Substitutions in a minibinder against a secreted Xanthomonas protein

Target, a secreted protein from Xanthomonas (possibly a single domain of it): MKLAVSLATLLLSSGASAFGSVVPTQFVGHWAGSPDACDSDADDLVLRVGASHISYWQSEGPIRAVVSRGQNEFALIAELTGEGETWLATARFTLSADGQRLVDSTSVPGQETVRYRCPVAGDTRPN

Starting minibinder: QRNRRAERRLRRAIRELLELIREEVREGPNGPASRREIIRALRSLLRAAERAGVSDETIQEIMYEIIYALDEFAARNPRAFRARRRRRRRRR

A model of the two together, with the target as the first chain:
Amino acid sequence: MKLAVSLATLLLSSGASAFGSVVPTQFVGHWAGSPDACDSDADDLVLRVGASHISYWQSEGPIRAVVSRGQNEFALIAELTGEGETWLATARFTLSADGQRLVDSTSVPGQETVRYRCPVAGDTRPN
Amino acid sequence: QRNRRAERRLRRAIRELLELIREEVREGPNGPASRREIIRALRSLLRAAERAGVSDETIQEIMYEIIYALDEFAARNPRAFRARRRRRRRRR
């Protein structure tokens, strides 16, 4: 009873590093530039965050590194492709306490992008 | 002694990663070989951190410092600012 559970807990704790290439689940999802834009195919602030992939309006690609700070901050390095080019990009995000807004704070100070979580239709495992 | 060696390797991995990323930002989007070197350096950093036995908090601090430095460097070099996400196209 106790020994097996304690060992599994230790292993899970050791494997739950805040560093790697897998995005913590609270950040995964479809984020739109406004609450009304979730069903739009013209939302130029769209952001889809997957477990190991990130997609913006005109660029997307694999996430190569993820780090989180507490439960509501994470940062990443991704290899983005868009408009015939591939580059490395960084991004830093802060999640609101209710989990419904994601603030992109990697832009010029004072020009943060706020995005809103879109309702999940049961597809929570993005590629 | 053992701990110091692992820490020195970790510091070296951090310096190498930062240097490769500075070159990427300075020269603009580089070819696939430069990206492969940076990705390899990221993996080496992860392995070095694991060997050094650093805490998750220490890894967090290292990575945030790297990303923060890259954001600050990109702010001074507008070409690199494009690397994170495409700027919105001009209105038609």

All structures and binding outcomes here are computed predictions, not measurements.

What happens when the binder takes L42F and A83N? L42, in helix 2, grazes target R64, A65 and I77, while A83, in helix 4, grazes target L80.

Prediction: The variant ranks worse than the starting design and cannot be placed reliably on the target. Phenylalanine may be too bulky here, but either substitution could be responsible.

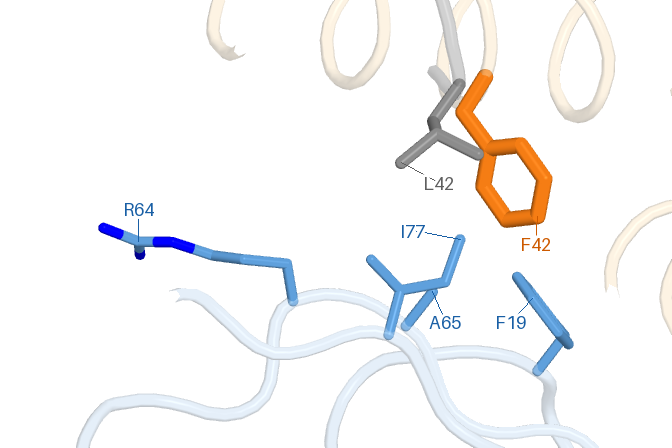
L42F near target F19, R64, A65 and I77, with the old side chain gray, the new one orange and target residues blue. The close-ups each come from a single predicted structure, whose polar contacts are dashed; the discussion ignores those that don't recur across predictions.

How does L42P alone fare, replacing the same lightly touching leucine?

Prediction: Binding is predicted to diminish sharply, and no dependable pose emerges. Proline lacks the backbone NH needed for helical hydrogen bonding, so it probably distorts helix 2.

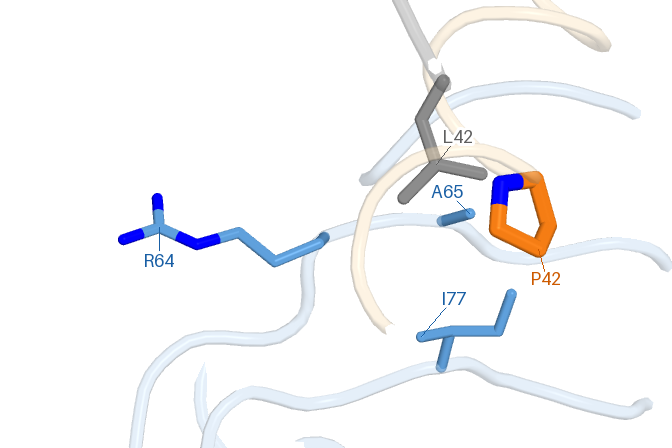
L42P laid onto the earlier pose, near target R64, A65 and I77.

What about I39L, where the helix 2 isoleucine rests against target R64?

Prediction: Predicted binding is essentially unchanged, and the starting design is kept. In a shifted pose, leucine reaches target E79 and L88 as well as R64, while binder Y64 loses target S68. The position seems to tolerate either isomer.

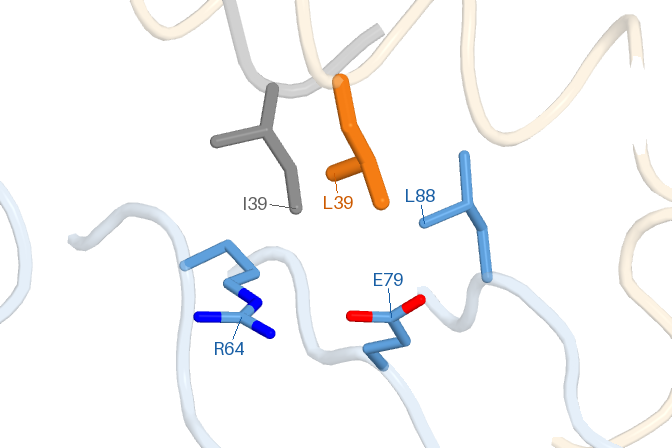
I39L with target R64, E79 and L88.

Do M63S and R88W help or hurt? M63, in helix 3, lies against target V67, and R88, in the tail, forms a salt bridge with target D44.

Prediction: This variant ranks far worse, with no trustworthy pose. Serine offers little nonpolar surface and tryptophan cannot form a salt bridge, so either loss might matter.

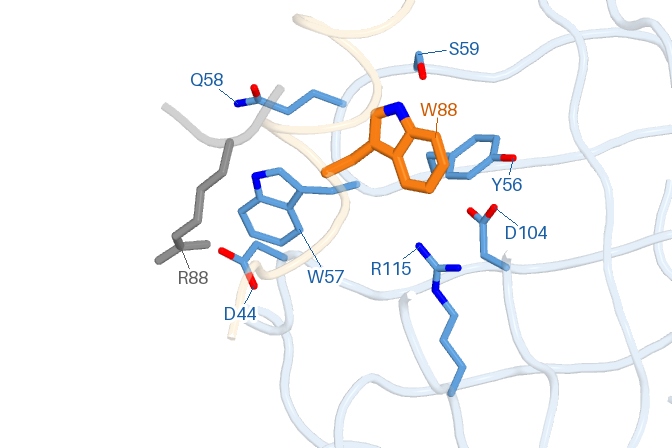
R88W laid onto the earlier pose, near target D44, Y56, W57 and R115.

What follows from L46F with R85Y? L46, in helix 2, contacts target F19. R85, in helix 4, lies against target Y56, close to the similarly charged target R115.

Prediction: The pair ranks about the same and is not kept. F46 still meets F19, while Y85 only brushes target T106, V108 and Q111. The pose shifts and binder R84 takes over the Y56 contact, perhaps compensating.

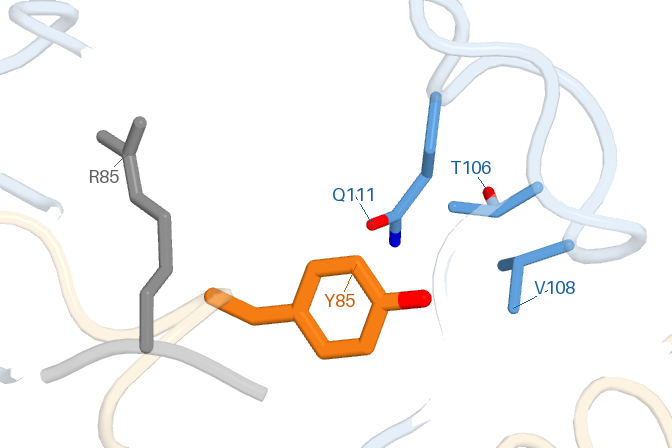
R85Y near target T106, V108 and Q111, with the old binder laid onto the new pose.

How do E24Y and R87V compare? E24, in helix 1, just reaches target L88, and R87, in helix 4, has no lasting target contact.

Prediction: Predicted binding is improved, making this the best design so far. Y24 lies against L88 and hydrogen bonds to its backbone, while V87 grazes target W57. As the pose shifts, binder E61 gains a salt bridge with target R69. Tyrosine's ring and hydroxyl plausibly suit an exposed strand, although neither substitution is tested alone.

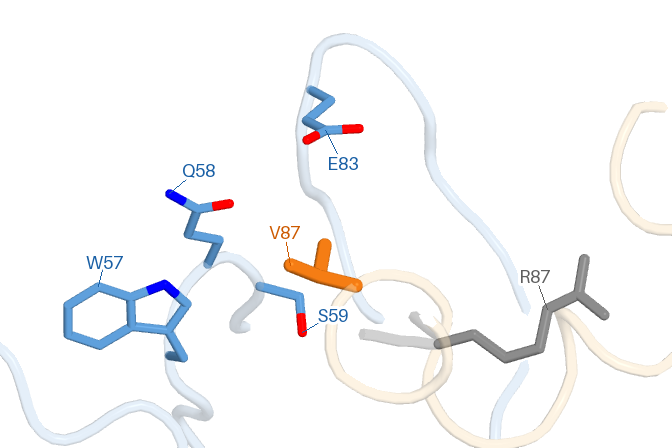
R87V near target W57, Q58, S59 and E83, with the old binder laid onto the new pose.

What if A74M and R86L are added? A74, in helix 3, makes no steady target contact. R86, in helix 4, forms salt bridges with target E83 and E85 and leans on target W87.

Prediction: The variant ranks better and becomes the best design so far. L86 nestles against target G82, E83 and W87, and its backbone hydrogen bonds to target S59. M74 brushes target L88 and T90. In the shifted pose, binder Y68 meets target S107 and binder V87 meets target Y56. The added packing may outweigh the lost salt bridges, with credit belonging to the pair.

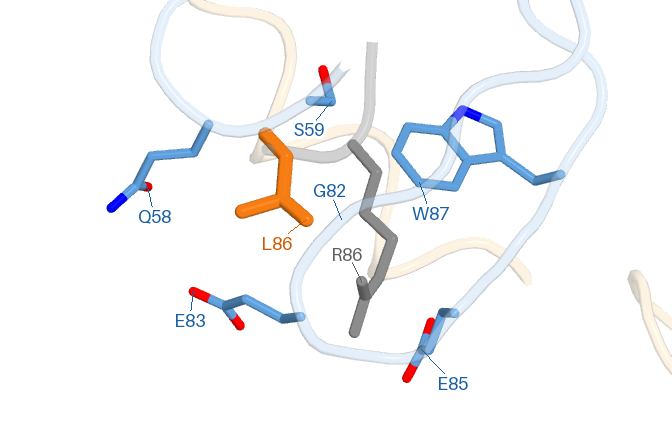
R86L with target S59, G82, E83, E85 and W87.

What is the effect of I39V with L86P? I39 now contacts target R64, E79 and L88, and L86 holds the site by target S59 and W87.

Prediction: The pair is predicted to diminish binding. The shorter V39 loses L88, and P86 has no lasting target contact. Proline may also disturb helix 4, though both losses could contribute.

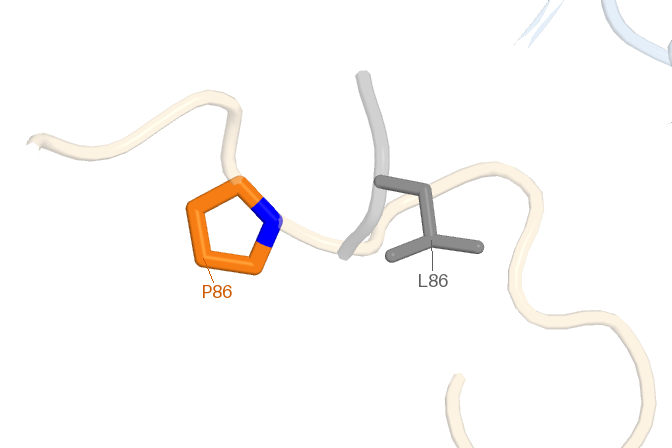
L86P, with the old binder laid onto the new pose and no target residue close enough to draw.

How does the binder respond to R35L and E65D? R35, in helix 2, lies across target E79, T86, W87 and L88, forming a salt bridge with E79. E65, in helix 3, has no steady target partner.

Prediction: Predicted binding is greatly reduced. L35 keeps some packing but loses T86 and the salt bridge, and D65 finds no partner. The missing charge is a likely cause, although aspartate also favors helices less than glutamate does.

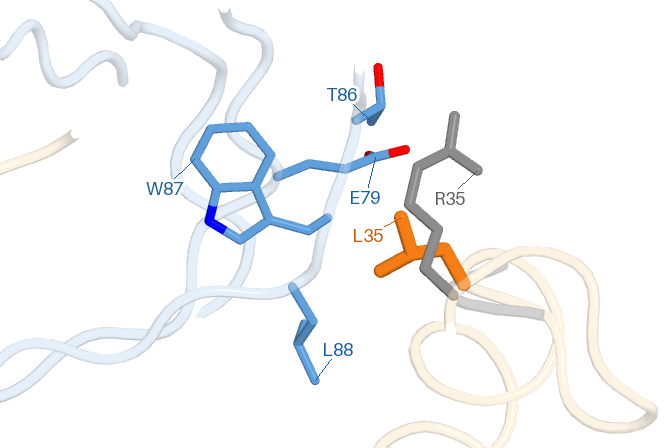
R35L with target E79, T86, W87 and L88.

What do Y64R and D71Y do in helix 3? Y64 covers target V67, R69, F74 and A75. D71 hydrogen bonds to target T90 and to the side chain and backbone of target S107.

Prediction: The variant ranks far worse, and its placement is uncertain. R64 could bring a positive charge beside target R69, while Y71 replaces a compact hydrogen bond acceptor with a large ring. Either might spoil the fit.

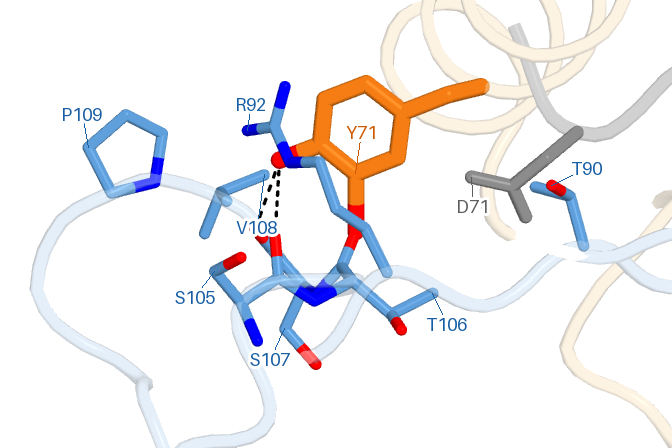
D71Y near target T90, R92, T106 and S107.

Where do I38L and R89L leave the design? I38, in helix 2, rests on target L88, and R89, in the tail, grazes target L45 and T113.

Prediction: A large drop in binding is predicted. L38 still touches L88 and L89 has no steady contact. The pose shifts, separating binder Y68 from target S107 and binder L86 from target E83. These modest changes do not explain so large a loss.

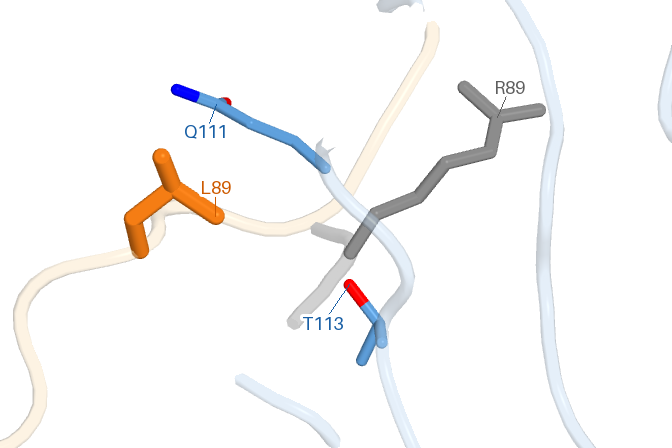
R89L near target Q111 and T113, with the old binder laid onto the new pose.

What comes of L18E with R35S? L18, in helix 1, has no regular target contact, whereas R35 spans target E79, T86, W87 and L88.

Prediction: This pair ranks worse. E18 touches target L3, but S35 retains only L88. Losing arginine's reach and charge probably hurts, though the milder decline than with R35L and E65D suggests that the accompanying substitutions matter too.

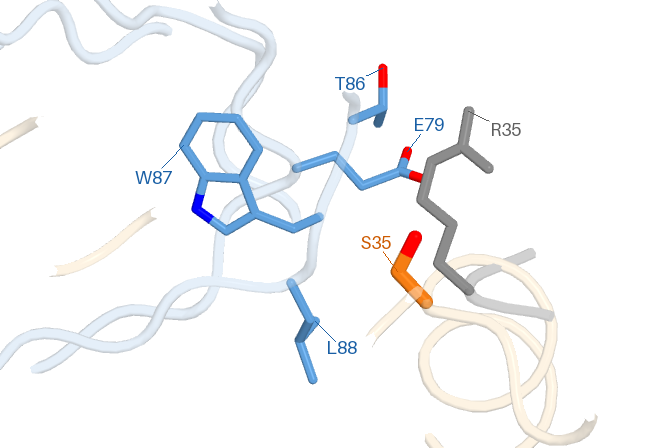
R35S with target E79, T86, W87 and L88.

How do E57M and R85E fare? E57, in helix 3, grazes target S14, and R85 now forms a salt bridge with target E83.

Prediction: Predicted binding is reduced. Neither new residue holds a target contact, and binder L86 also loses E83. Reversing the charge near an acidic loop is a plausible cause, but E57M may contribute.

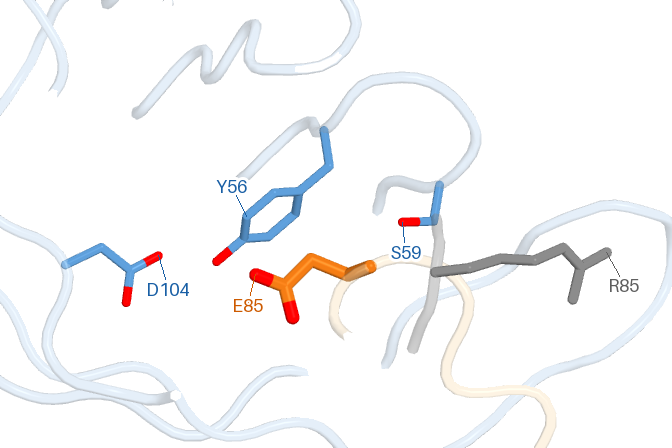
R85E near target Y56, S59 and D104, with the old binder laid onto the new pose.

What about L70Q with R90M? L70, in helix 3, sits against target T90, while R90, in the tail, brushes target L45.

Prediction: The variant ranks much worse. Q70 still meets T90 and M90 has no steady partner, while the shifted binder loses contacts with target Y56, E83 and S107. A polar amide may suit this packed position poorly, though the tail substitution is not excluded.

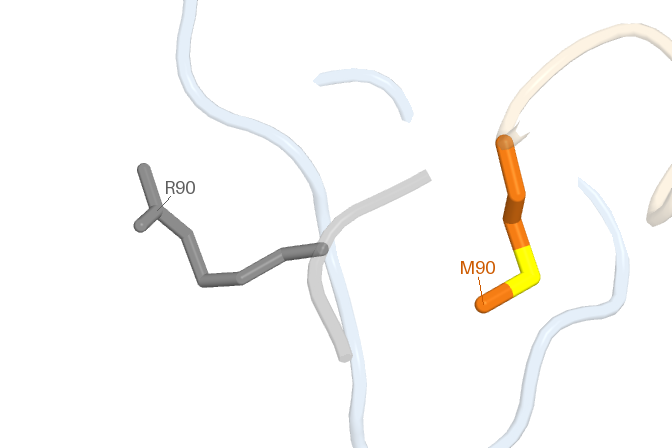
R90M, with the old binder laid onto the new pose and no target residue close enough to draw.

What does D71F do by itself, replacing the aspartate that hydrogen bonds to target T90 and S107?

Prediction: It is predicted to diminish binding greatly. F71 lies against target T106 and S107, but the hydrogen bonds vanish and the pose shifts. Together with the D71Y variant, this suggests that an aromatic ring cannot replace a small acceptor here.

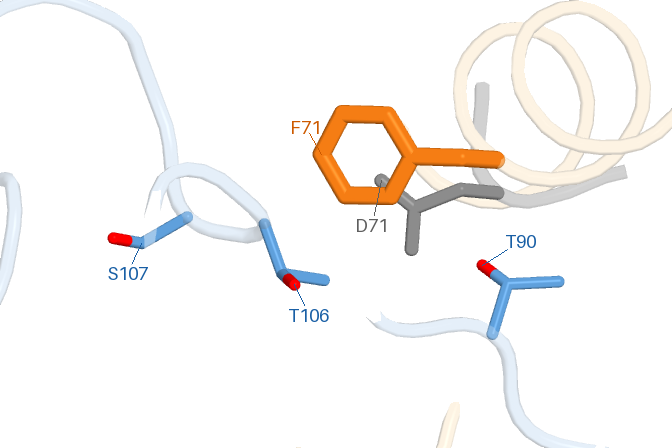
D71F with target T90, T106 and S107.

And L46D alone? L46 touched target F19 at the start but has no steady target contact in the best design so far.

Prediction: Predicted binding is improved, and this becomes the best design so far. D46 hydrogen bonds to target S17 and rests against F19, which binder M63 now also reaches, while binder L42 settles against target I77. Aspartate may secure this loop through a polar bond that neither leucine nor phenylalanine can offer.

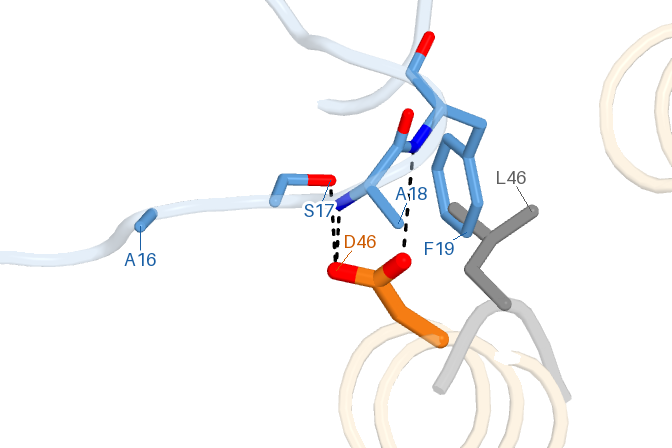
L46D with target A16, S17, A18 and F19.

What results from R35M and E50Q, both in helix 2? R35 still pairs with target E79 and lies along target T86, W87 and L88. E50 has no lasting target contact.

Prediction: The pair ranks far worse. M35 keeps all four neighbors but loses the salt bridge, and Q50 grazes target A16, S17 and A18. All three variants replacing R35 rank worse, which points to its charge, although each carries a second substitution.

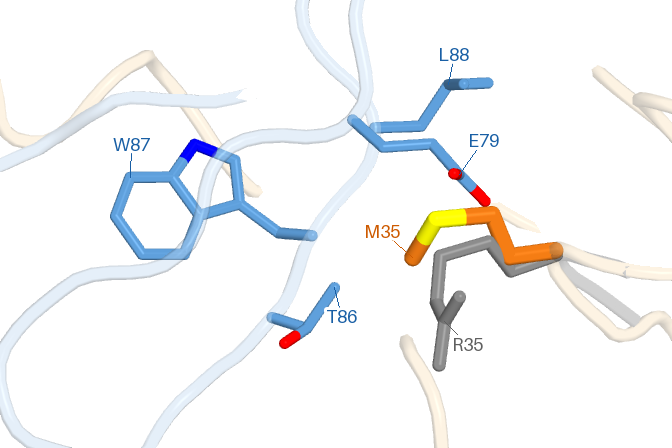
R35M with target E79, T86, W87 and L88.

How does A83L fare, where the helix 4 alanine now fits against target E85 and W87?

Prediction: Predicted binding is sharply reduced. L83 contacts target W87 and A89, but binder R85 loses its salt bridge with target E83, and binder L86 its hydrogen bond to target S59. The larger side chain probably keeps helix 4 from seating closely.

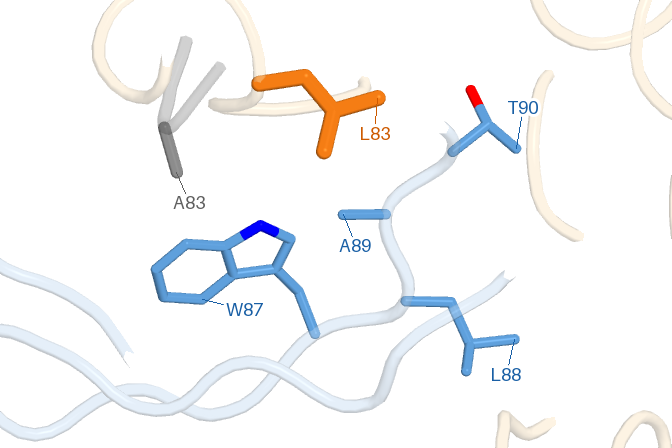
A83L near target W87, L88, A89 and T90, with the old binder laid onto the new pose.

What happens with Y64F and R88T? Y64 lies over target V67, R69 and A75, and R88 just reaches target T106.

Prediction: The variant ranks worse. F64 keeps those neighbors and adds target S68 and E73, while T88 grazes target D104 and R115. Binder L86 loses target S59 and G82, so the trouble may lie near the tail rather than in the missing hydroxyl.

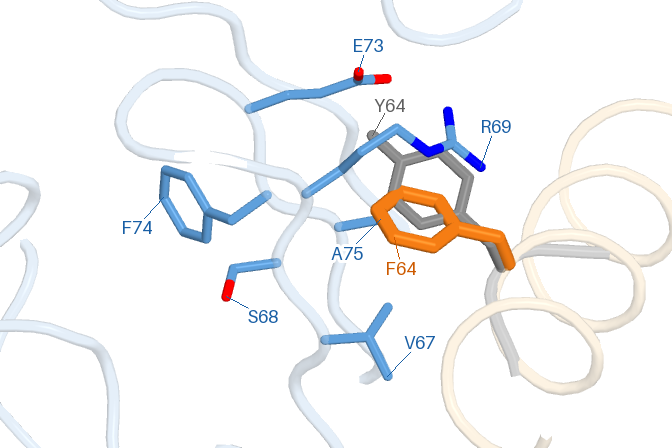
Y64F with target V67, S68, R69, E73 and A75.

The best design overall carries E24Y, L46D, A74M, R86L and R87V. It ranks far better than the start, and its interface is predicted with confidence.

Final minibinder: QRNRRAERRLRRAIRELLELIREYVREGPNGPASRREIIRALRSLDRAAERAGVSDETIQEIMYEIIYALDEFMARNPRAFRARRLVRRRRR

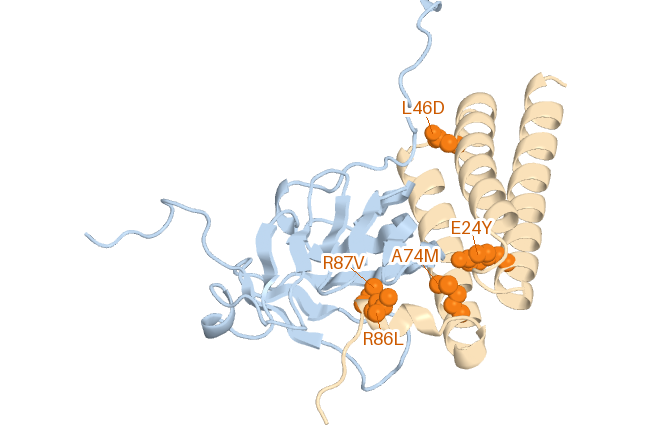
The final complex, with the target pale blue, the binder pale orange and side chains that differ from the start as orange spheres.

For this target, the predictions favor nonpolar packing across its strands, secured by well-placed polar groups. Binder I38, I39, L42, M63, Y64, I67 and L70 cover a surface that includes target V67, A75, I77, L88 and T90. Binder position 35 appears to need a long, positive side chain for target E79. Aspartate suits position 71, beside target T90 and S107, and position 46, beside target S17. These two have the clearest support, from single substitutions.

The predictions also favor a small residue at binder position 83, against target W87. Paired substitutions lend weaker support to tyrosine at 24 by target L88, arginine at 85 by target E83, and leucine at 86 by target W87. They argue against proline in the contacting helices, aromatic rings at 71, added bulk at 83, and giving up the charge at 35 even when its packing survives.